The starting design is an 85-residue minibinder that lays its third and fourth helices against a DUF1364 domain-containing protein from Comamonas serinivorans.

Target: MGVMFTQLLKEEAHRNRALLDMARERPCLMRVKGVCRNGMQTTVAAHSNQAKHGKGAMRKANDEWSVWACYPCHVWLDQGMASREAKRKAFDEAHARQVRAWEKVAADPSEKAQSREAARWALGQLARPH

Starting binder: SEKEELKAELSELVDELVESFEGEDDETARKVRRIARKLKRAIKKADVMGIGEYLVELMDLVRNNPKRKEIVFKLIDVHSELISQ

Folding the sequences together gives this model.
């Protein structure tokens, strides 16, 4: 196995399409004051902007470092005028809420099997030592 | 460039949404057409905040129609990719 194949396996290990798709019509967990619409109709998985979460020049952060955000909150995170420090703090607080939301999804038998599996995947990624 | 390809895709999806209202002339259809024109101008200007507001307005207008709702979801996905560049 070459270096190129190993790199592809590492990239795939941090990507989960079902996890990102789960965000559709979920509540906003970013909750940016003065920005949040509190609707569920435009929710997307908003990725962290932090390098320690896998963000690079040509690479989004790892999928387990994403948060359900209504579209205005997502745009604020990526393009808003707030300082990097304010955005980092808001994201980290929102991600703590996101982890709890994934725990609820993983434990809820009324959720689709795909959503439960994706939530368990995200929790497993976050539990790994670095 | 990838940014220009994504902008073109946004414009095509806006046209697809407007086409889904072809022949309709109620208040919702007129609002969608007005917002679509503003949205196309905002795309050309790279007005990220304006685009975001227009996409929210469009979703509010079409959320009860699955096909139109899916077009707006695609717009959101493409715009999210564009602003992550």
């Amino acid at each position: 196995m070459g270096v190129m194949f190993t790199q592809l396996l590492k990239e795939e290990a941090h990507r989960n399409r079902a996890l990102l798709d789960m965000a559709r019509e979920r509540p906003c967990l970013m909750r940016v004051k003065g920005v949040c619409r509190n609707g569920m109709q435009t929710t997307v998985a908003a990725h962290s902007n932090q390098a320690k979460h896998g963000k690079g020049a040509m690479r989004k952060a790892n999928d387990e470092w994403s948060v359900w955000a209504c579209y205005p909150c997502h745009v604020w995170l990526d393009q808003g005028m707030a300082s990097r420090e304010a955005k980092r703090k808001a994201f980290d607080e929102a991600h703590a809420r996101q982890v709890r939301a994934w725990e609820k999804v993983a434990a809820d038998p009324s959720e689709k099997a795909q959503s439960r599996e994706a939530a368990r995947w995200a929790l497993g990624q976050l539990a790994r030592p670095h | 460039s990838e940014k220009e390809e994504l902008k073109a895709e946004l414009s095509e999806l806006v046209d697809e949404l407007v086409e889904s209202f072809e022949g309709e002339d109620d208040e919702t259809a007129r609002k969608v057409r007005r917002i679509a024109r503003k949205l196309k101008r905002a795309i050309k200007k790279a007005d990220v905040m304006g685009i975001g507001e227009y996409l929210v307005e469009l979703m509010d207008l079409v959320r009860n129609n699955p096909k139109r709702k899916e077009i707006v979801f695609k717009l959101i996905d493409v715009h999210s990719e564009l602003i992550s560049q």

From helix 3, binder Val48, Met49 and Val56 rest on target Gln79, Val75 and Pro72, while binder Met59 covers the target's Gln41–Thr42 loop. From helix 4, binder Phe73 lies across target Arg24 and Glu25, and binder Ile76, His79 and Ser80 gather around target Tyr71. Binder Asp60, Lys69, Glu70 and Glu81 form salt bridges with target Arg37, Glu25, Arg24 and Lys60, respectively.

Every structure and binding outcome here is a computational prediction, not a measurement. Each mutant is compared with the parent sequence, the best design up to that point.

## Mutant 1

What does R63Y do in the binder's loop?

Result: The mutant is a far better predicted binder and becomes the parent sequence. Arg63 only grazes target Gln41, whereas Tyr63 packs against target Gln41 and Glu25 and hydrogen-bonds to Glu25. A broad ring tipped with a hydroxyl seems to suit this polar surface.

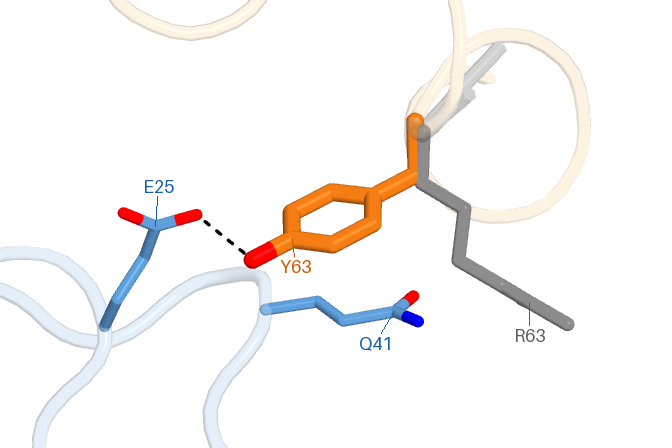
R63Y beside target Glu25 and Gln41, with the old side chain gray, the new one orange and target residues blue. Dashes in these pictures mark polar contacts in a single prediction; the text counts only contacts that most of the models share.

## Mutant 2

How does S80I fare on helix 4?

Result: It underperforms badly in silico. Ser80 hydrogen-bonds to target His74 and, through the backbone, to target Tyr71. Ile80 replaces both bonds with packing, and neighboring contacts rearrange. The lost polar anchoring probably outweighs the added hydrophobic surface.

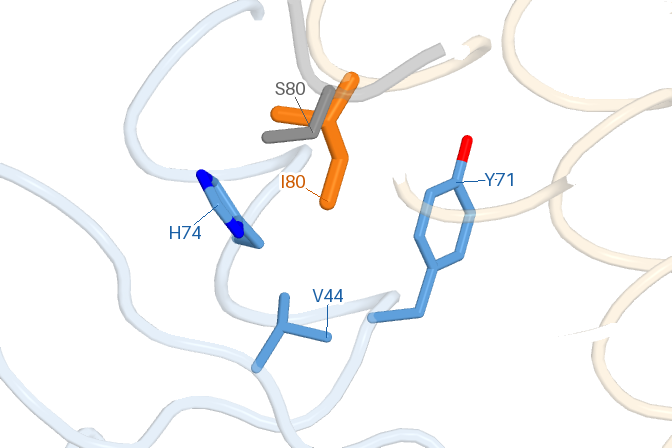
S80I with target Val44, Tyr71 and His74.

## Mutant 3

What follows from D60Q+S80Q, on helices 3 and 4?

Result: The pair outperforms the parent sequence in silico and is carried forward. Gln80 keeps the backbone bond to target Tyr71, packs on target Val44, Tyr71 and His74, and hydrogen-bonds to the backbone of target Ala45. Binder position 60 makes only glancing contact before and after. Glutamine's reach and polar tip at 80 offer a plausible explanation, but neither swap is tested alone.

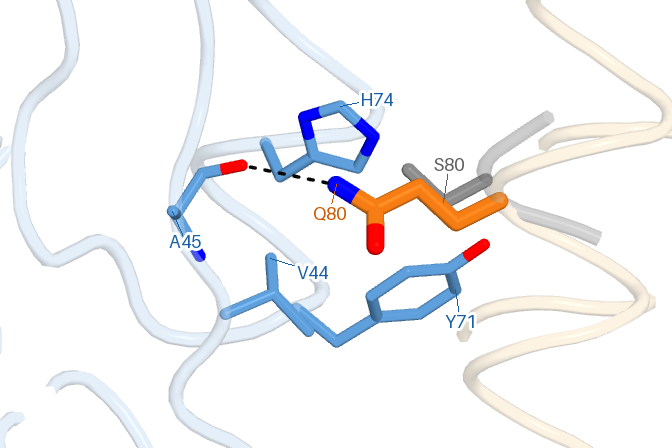
S80Q with target Val44, Ala45, Tyr71 and His74.

## Mutant 4

What happens with L55W on helix 3?

Result: This is a much poorer predicted binder. Leu55 packs against target Tyr71, but with tryptophan the complex cannot be modelled reliably. The large double ring may not fit.

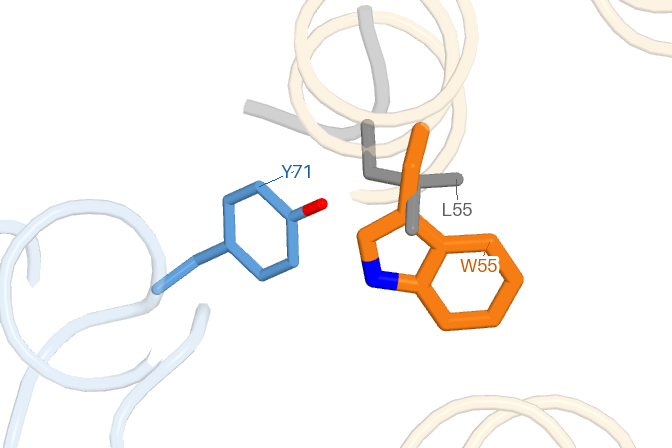
L55W near target Tyr71.

## Mutant 5

How does the binder's loop respond to Y63L?

Result: Predicted binding falls sharply. Tyr63 bonds to target Glu25 and packs on target Gln41, while the leucine mutant has no dependable placement. Hydrophobicity alone appears insufficient here.

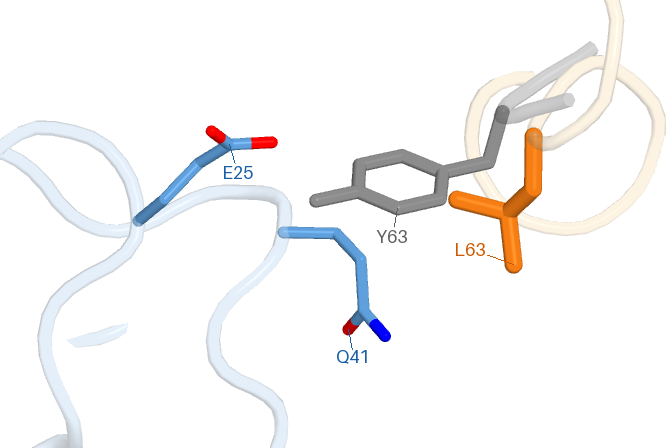
Y63L near target Glu25 and Gln41.

## Mutant 6

What comes of L55I+E81Y, on helices 3 and 4?

Result: Together they make a poorer predicted binder. Ile55 only brushes target Tyr71, where leucine packs. Tyr81 gives up glutamate's salt bridge to target Lys60 and finds no lasting partner. Either loss could be responsible.

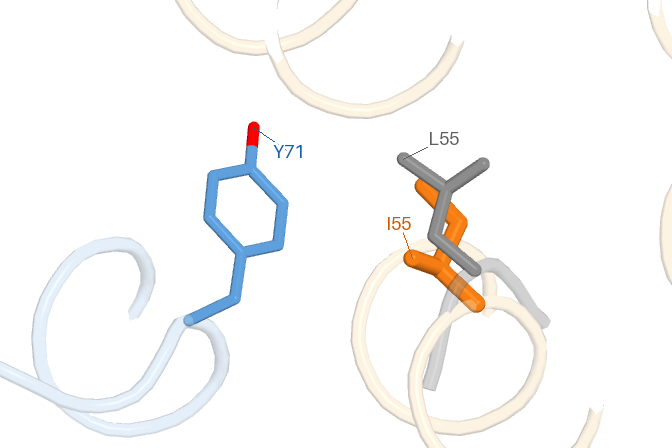
L55I beside target Tyr71.

## Mutant 7

What is the effect of F73L on helix 4?

Result: The mutant falls far behind the parent sequence in silico. Phe73 covers target Arg24 and Glu25, but Leu73 merely skims target Arg24 and Gln41. Binder Glu70 also loses its salt bridge to Arg24. Leucine's branched shape may sit poorly against these long side chains.

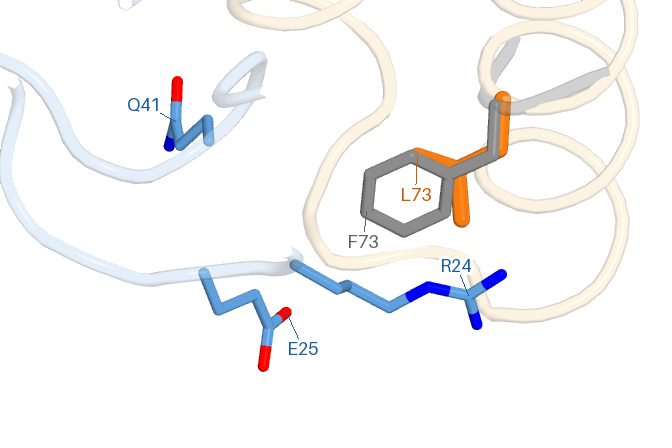
F73L with target Arg24, Glu25 and Gln41.

## Mutant 8

How does M59T play out on helix 3?

Result: It is a far poorer predicted binder. Threonine packs on target Gln41 and Thr42 just as methionine does, and target Arg24 exchanges binder Glu70 for Asp77 as its partner. These contacts do not explain so large a drop, though threonine is shorter and generally less suited to helices.

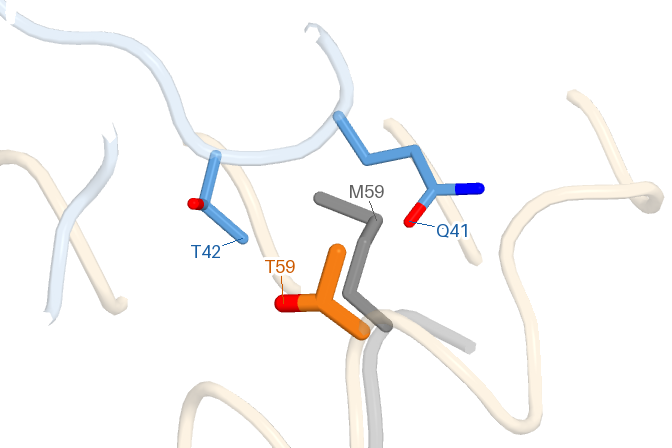
M59T against target Gln41 and Thr42.

## Mutant 9

What does Y63Q bring to the binder's loop?

Result: The swap underperforms by a wide margin in silico. Gln63 still packs on target Gln41 but misses the hydrogen bond to target Glu25. Since arginine, leucine and glutamine all trail tyrosine, its combination of a rigid ring and a polar tip probably matters.

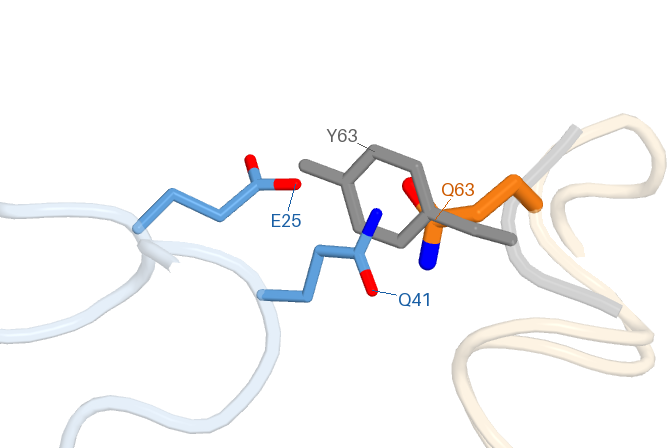
Y63Q with target Glu25 and Gln41.

## Mutant 10

What does S84E do near the binder's C-terminus?

Result: Predicted binding is essentially unchanged, so the parent sequence stays. Ser84 hardly reaches target Lys60, while Glu84 packs against it and forms a salt bridge. Binder Asp77 also pairs with target Arg24. Such ion pairs may gain little when water competes for them.

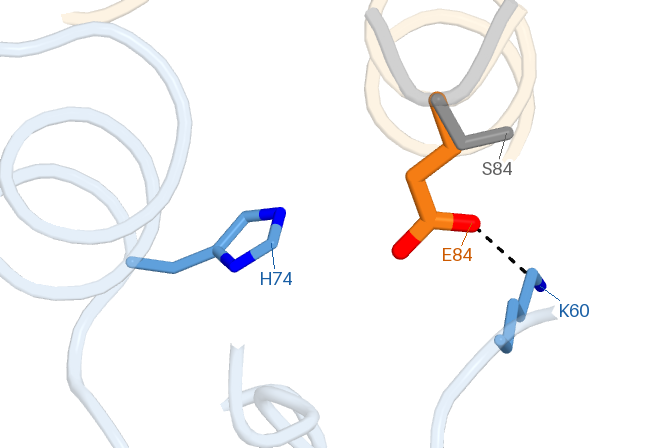
S84E near target Lys60 and His74.

## Mutant 11

What happens when helix 3 carries M59H?

Result: The mutant strongly outperforms the parent sequence in silico and replaces it. Met59 packs on target Gln41 and Thr42, whereas His59 packs on Gln41 and target Glu25 and hydrogen-bonds to the latter. Binder Tyr63 loses its own bond to Glu25.

Contacts shift along the helix too. Binder Met49 gains target Tyr71 and Pro72, binder Val56 moves from Pro72 to Gln41, and binder Val48 leaves target Gln79. A polar ring that reaches Glu25, which neither methionine nor threonine does, may favor this new seating.

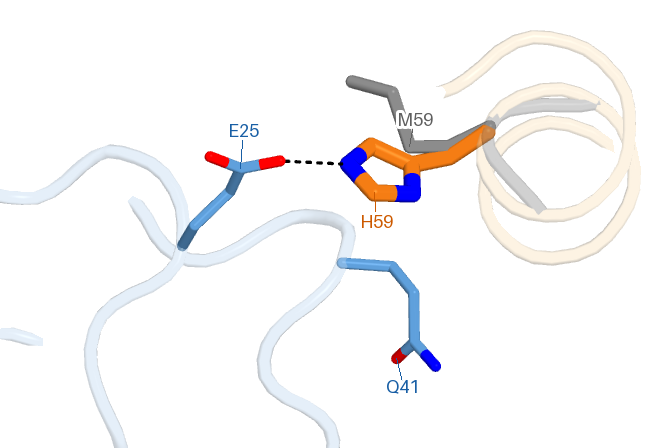
M59H with target Glu25 and Gln41, the old binder laid onto the new pose.

## Mutant 12

What does the charge reversal D77R do on helix 4?

Result: The two designs are about level in silico, and Asp77 is retained. Aspartate bridges to target Arg17 and Arg24 but sits near the like-charged target Asp21. Arginine pairs with Asp21 and faces both arginines instead. On this mixed patch, attraction and repulsion seem to balance for either charge.

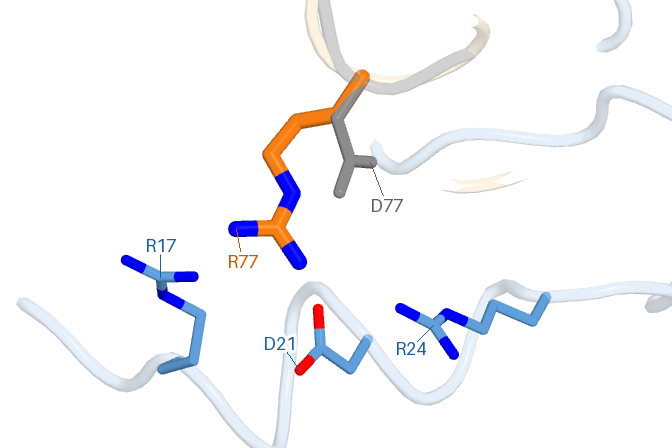
D77R among target Arg17, Asp21 and Arg24.

## Mutant 13

How does H79F compare on helix 4?

Result: It is neither a better nor a poorer predicted binder and is not kept. Both rings pack on target Tyr71, suggesting that histidine's polarity is dispensable here.

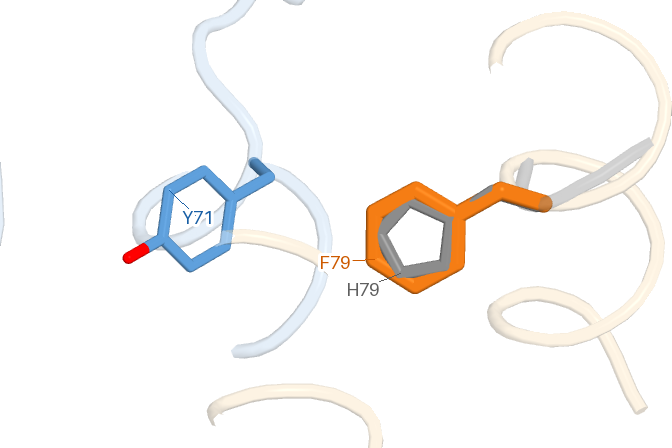
H79F against target Tyr71.

## Mutant 14

What follows from L82A, late in helix 4?

Result: A much poorer predicted binder emerges. Leucine and alanine both scarcely touch target Gln79. Binder Val56 loses target Gln41, while binder Gln80 and Ile83 gain contacts. The interface offers no clear explanation, so Leu82 may instead support the binder's own fold.

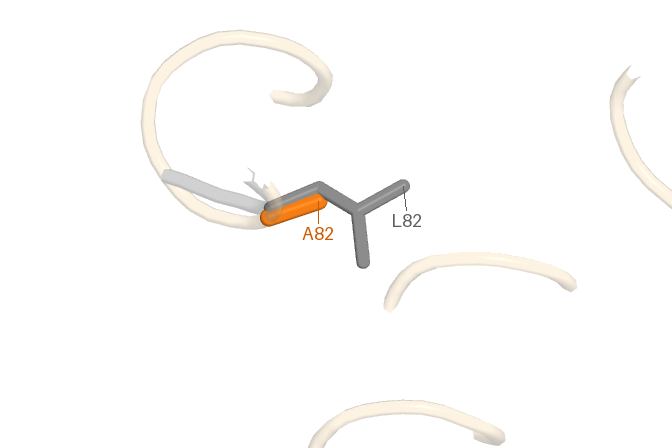
L82A, with no target residue close enough to be drawn.

## Mutant 15

How does helix 4 take F73R?

Result: The mutant underperforms severely in silico. Phe73 packs on target Arg24 and Glu25, but no trustworthy pose is found with arginine. A long, positive side chain beside Arg24 may be repelled, despite the neighboring glutamate.

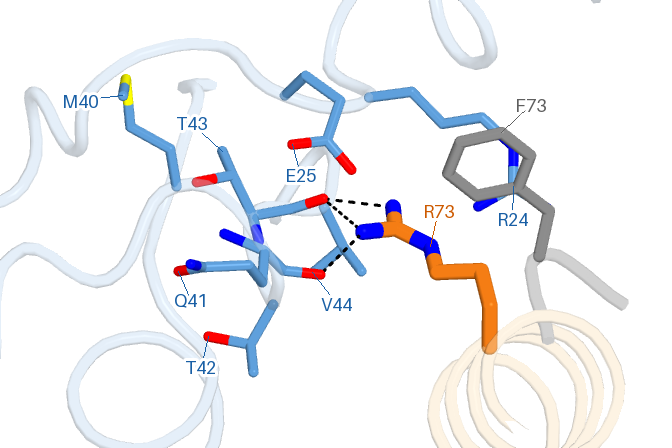
F73R near target Arg24, Glu25 and the stretch from Met40 to Val44.

## Mutant 16

What about F73N at the same position?

Result: Predicted binding holds roughly steady, and the parent sequence keeps Phe73. Asn73 packs on target Arg24 but not Glu25, so an aromatic ring is not essential. A flat, neutral group against Arg24 may be enough. Binder Glu70 loses its bridge to Arg24, as with F73L, so that loss alone is unlikely to explain leucine's outcome.

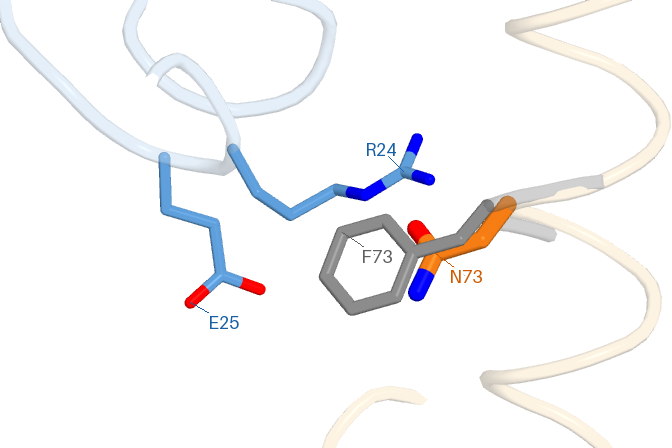
F73N beside target Arg24 and Glu25.

## Mutant 17

What does L55F change on helix 3?

Result: It yields a poorer predicted binder. In the current pose, both leucine and phenylalanine only graze target Thr42. Target Tyr71 loses binder His79 and gains binder Glu53. The effect may be indirect, with the ring disturbing how the binder's helices pack.

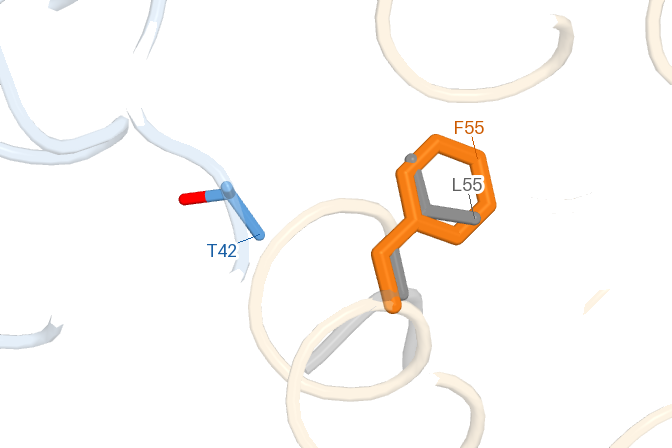
L55F near target Thr42.

## Mutant 18

How does I76E fare on helix 4?

Result: It performs far below the parent sequence in silico. Ile76 packs on target Thr42, while the glutamate mutant cannot be placed with confidence. Putting a charge into this packing site is probably costly.

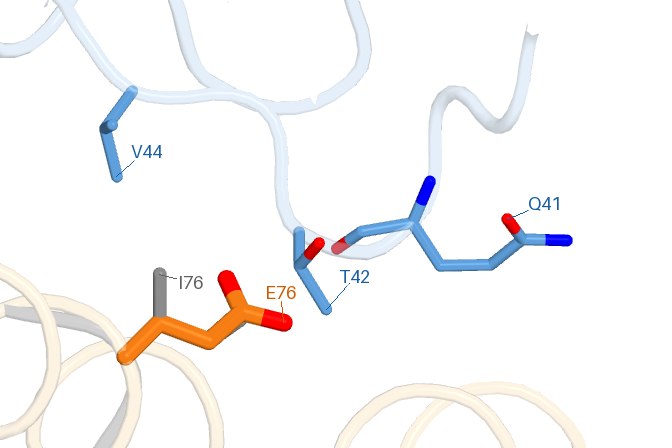
I76E near target Gln41, Thr42 and Val44, with the mutant laid onto the earlier design's pose.

## What the target wants

The best design is mutant 11, carrying M59H+D60Q+R63Y+S80Q. It is a far better predicted binder than the starting design, and its interface is confidently modelled.

Final binder: SEKEELKAELSELVDELVESFEGEDDETARKVRRIARKLKRAIKKADVMGIGEYLVELHQLVYNNPKRKEIVFKLIDVHQELISQ

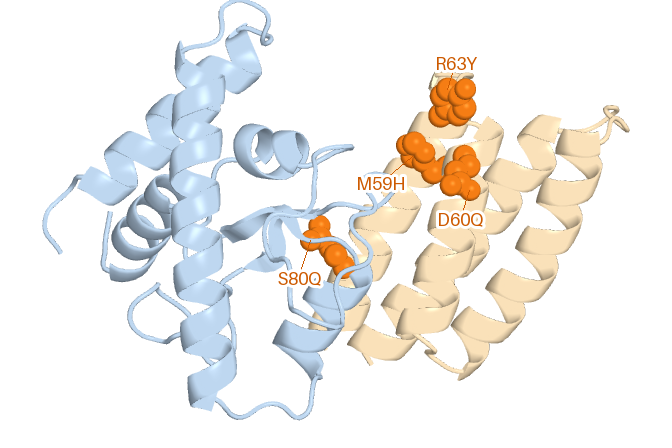
The final complex, with the target pale blue, the binder pale orange and side chains that differ from the start as orange spheres.

The predictions favor polar rings near target Glu25 and Gln41: histidine at binder position 59 and tyrosine at 63, although tyrosine's advantage is established only before His59 takes over the Glu25 bond. They also favor a flat, neutral side chain at 73 against target Arg24, isoleucine over glutamate at 76 against target Thr42, and a polar residue at 80 near target Val44. Either ring tested at 79 suits target Tyr71.

Binder Val48, Met49, Val56 and Ile83 supply further packing, chiefly along the target's Tyr71–Val75 helix, and binder Lys69, Glu70 and Glu81 supply salt bridges. None of these is tested alone. Adding a charge at 84 or reversing the one at 77 makes little predicted difference.

The predictions argue against threonine at 59, leucine or glutamine at 63, leucine or arginine at 73, a negative charge at 76 and isoleucine at 80. They also favor keeping binder Leu55 and Leu82: both lie almost clear of the target in the final design, yet aromatic rings at 55 and alanine at 82 lower predicted binding.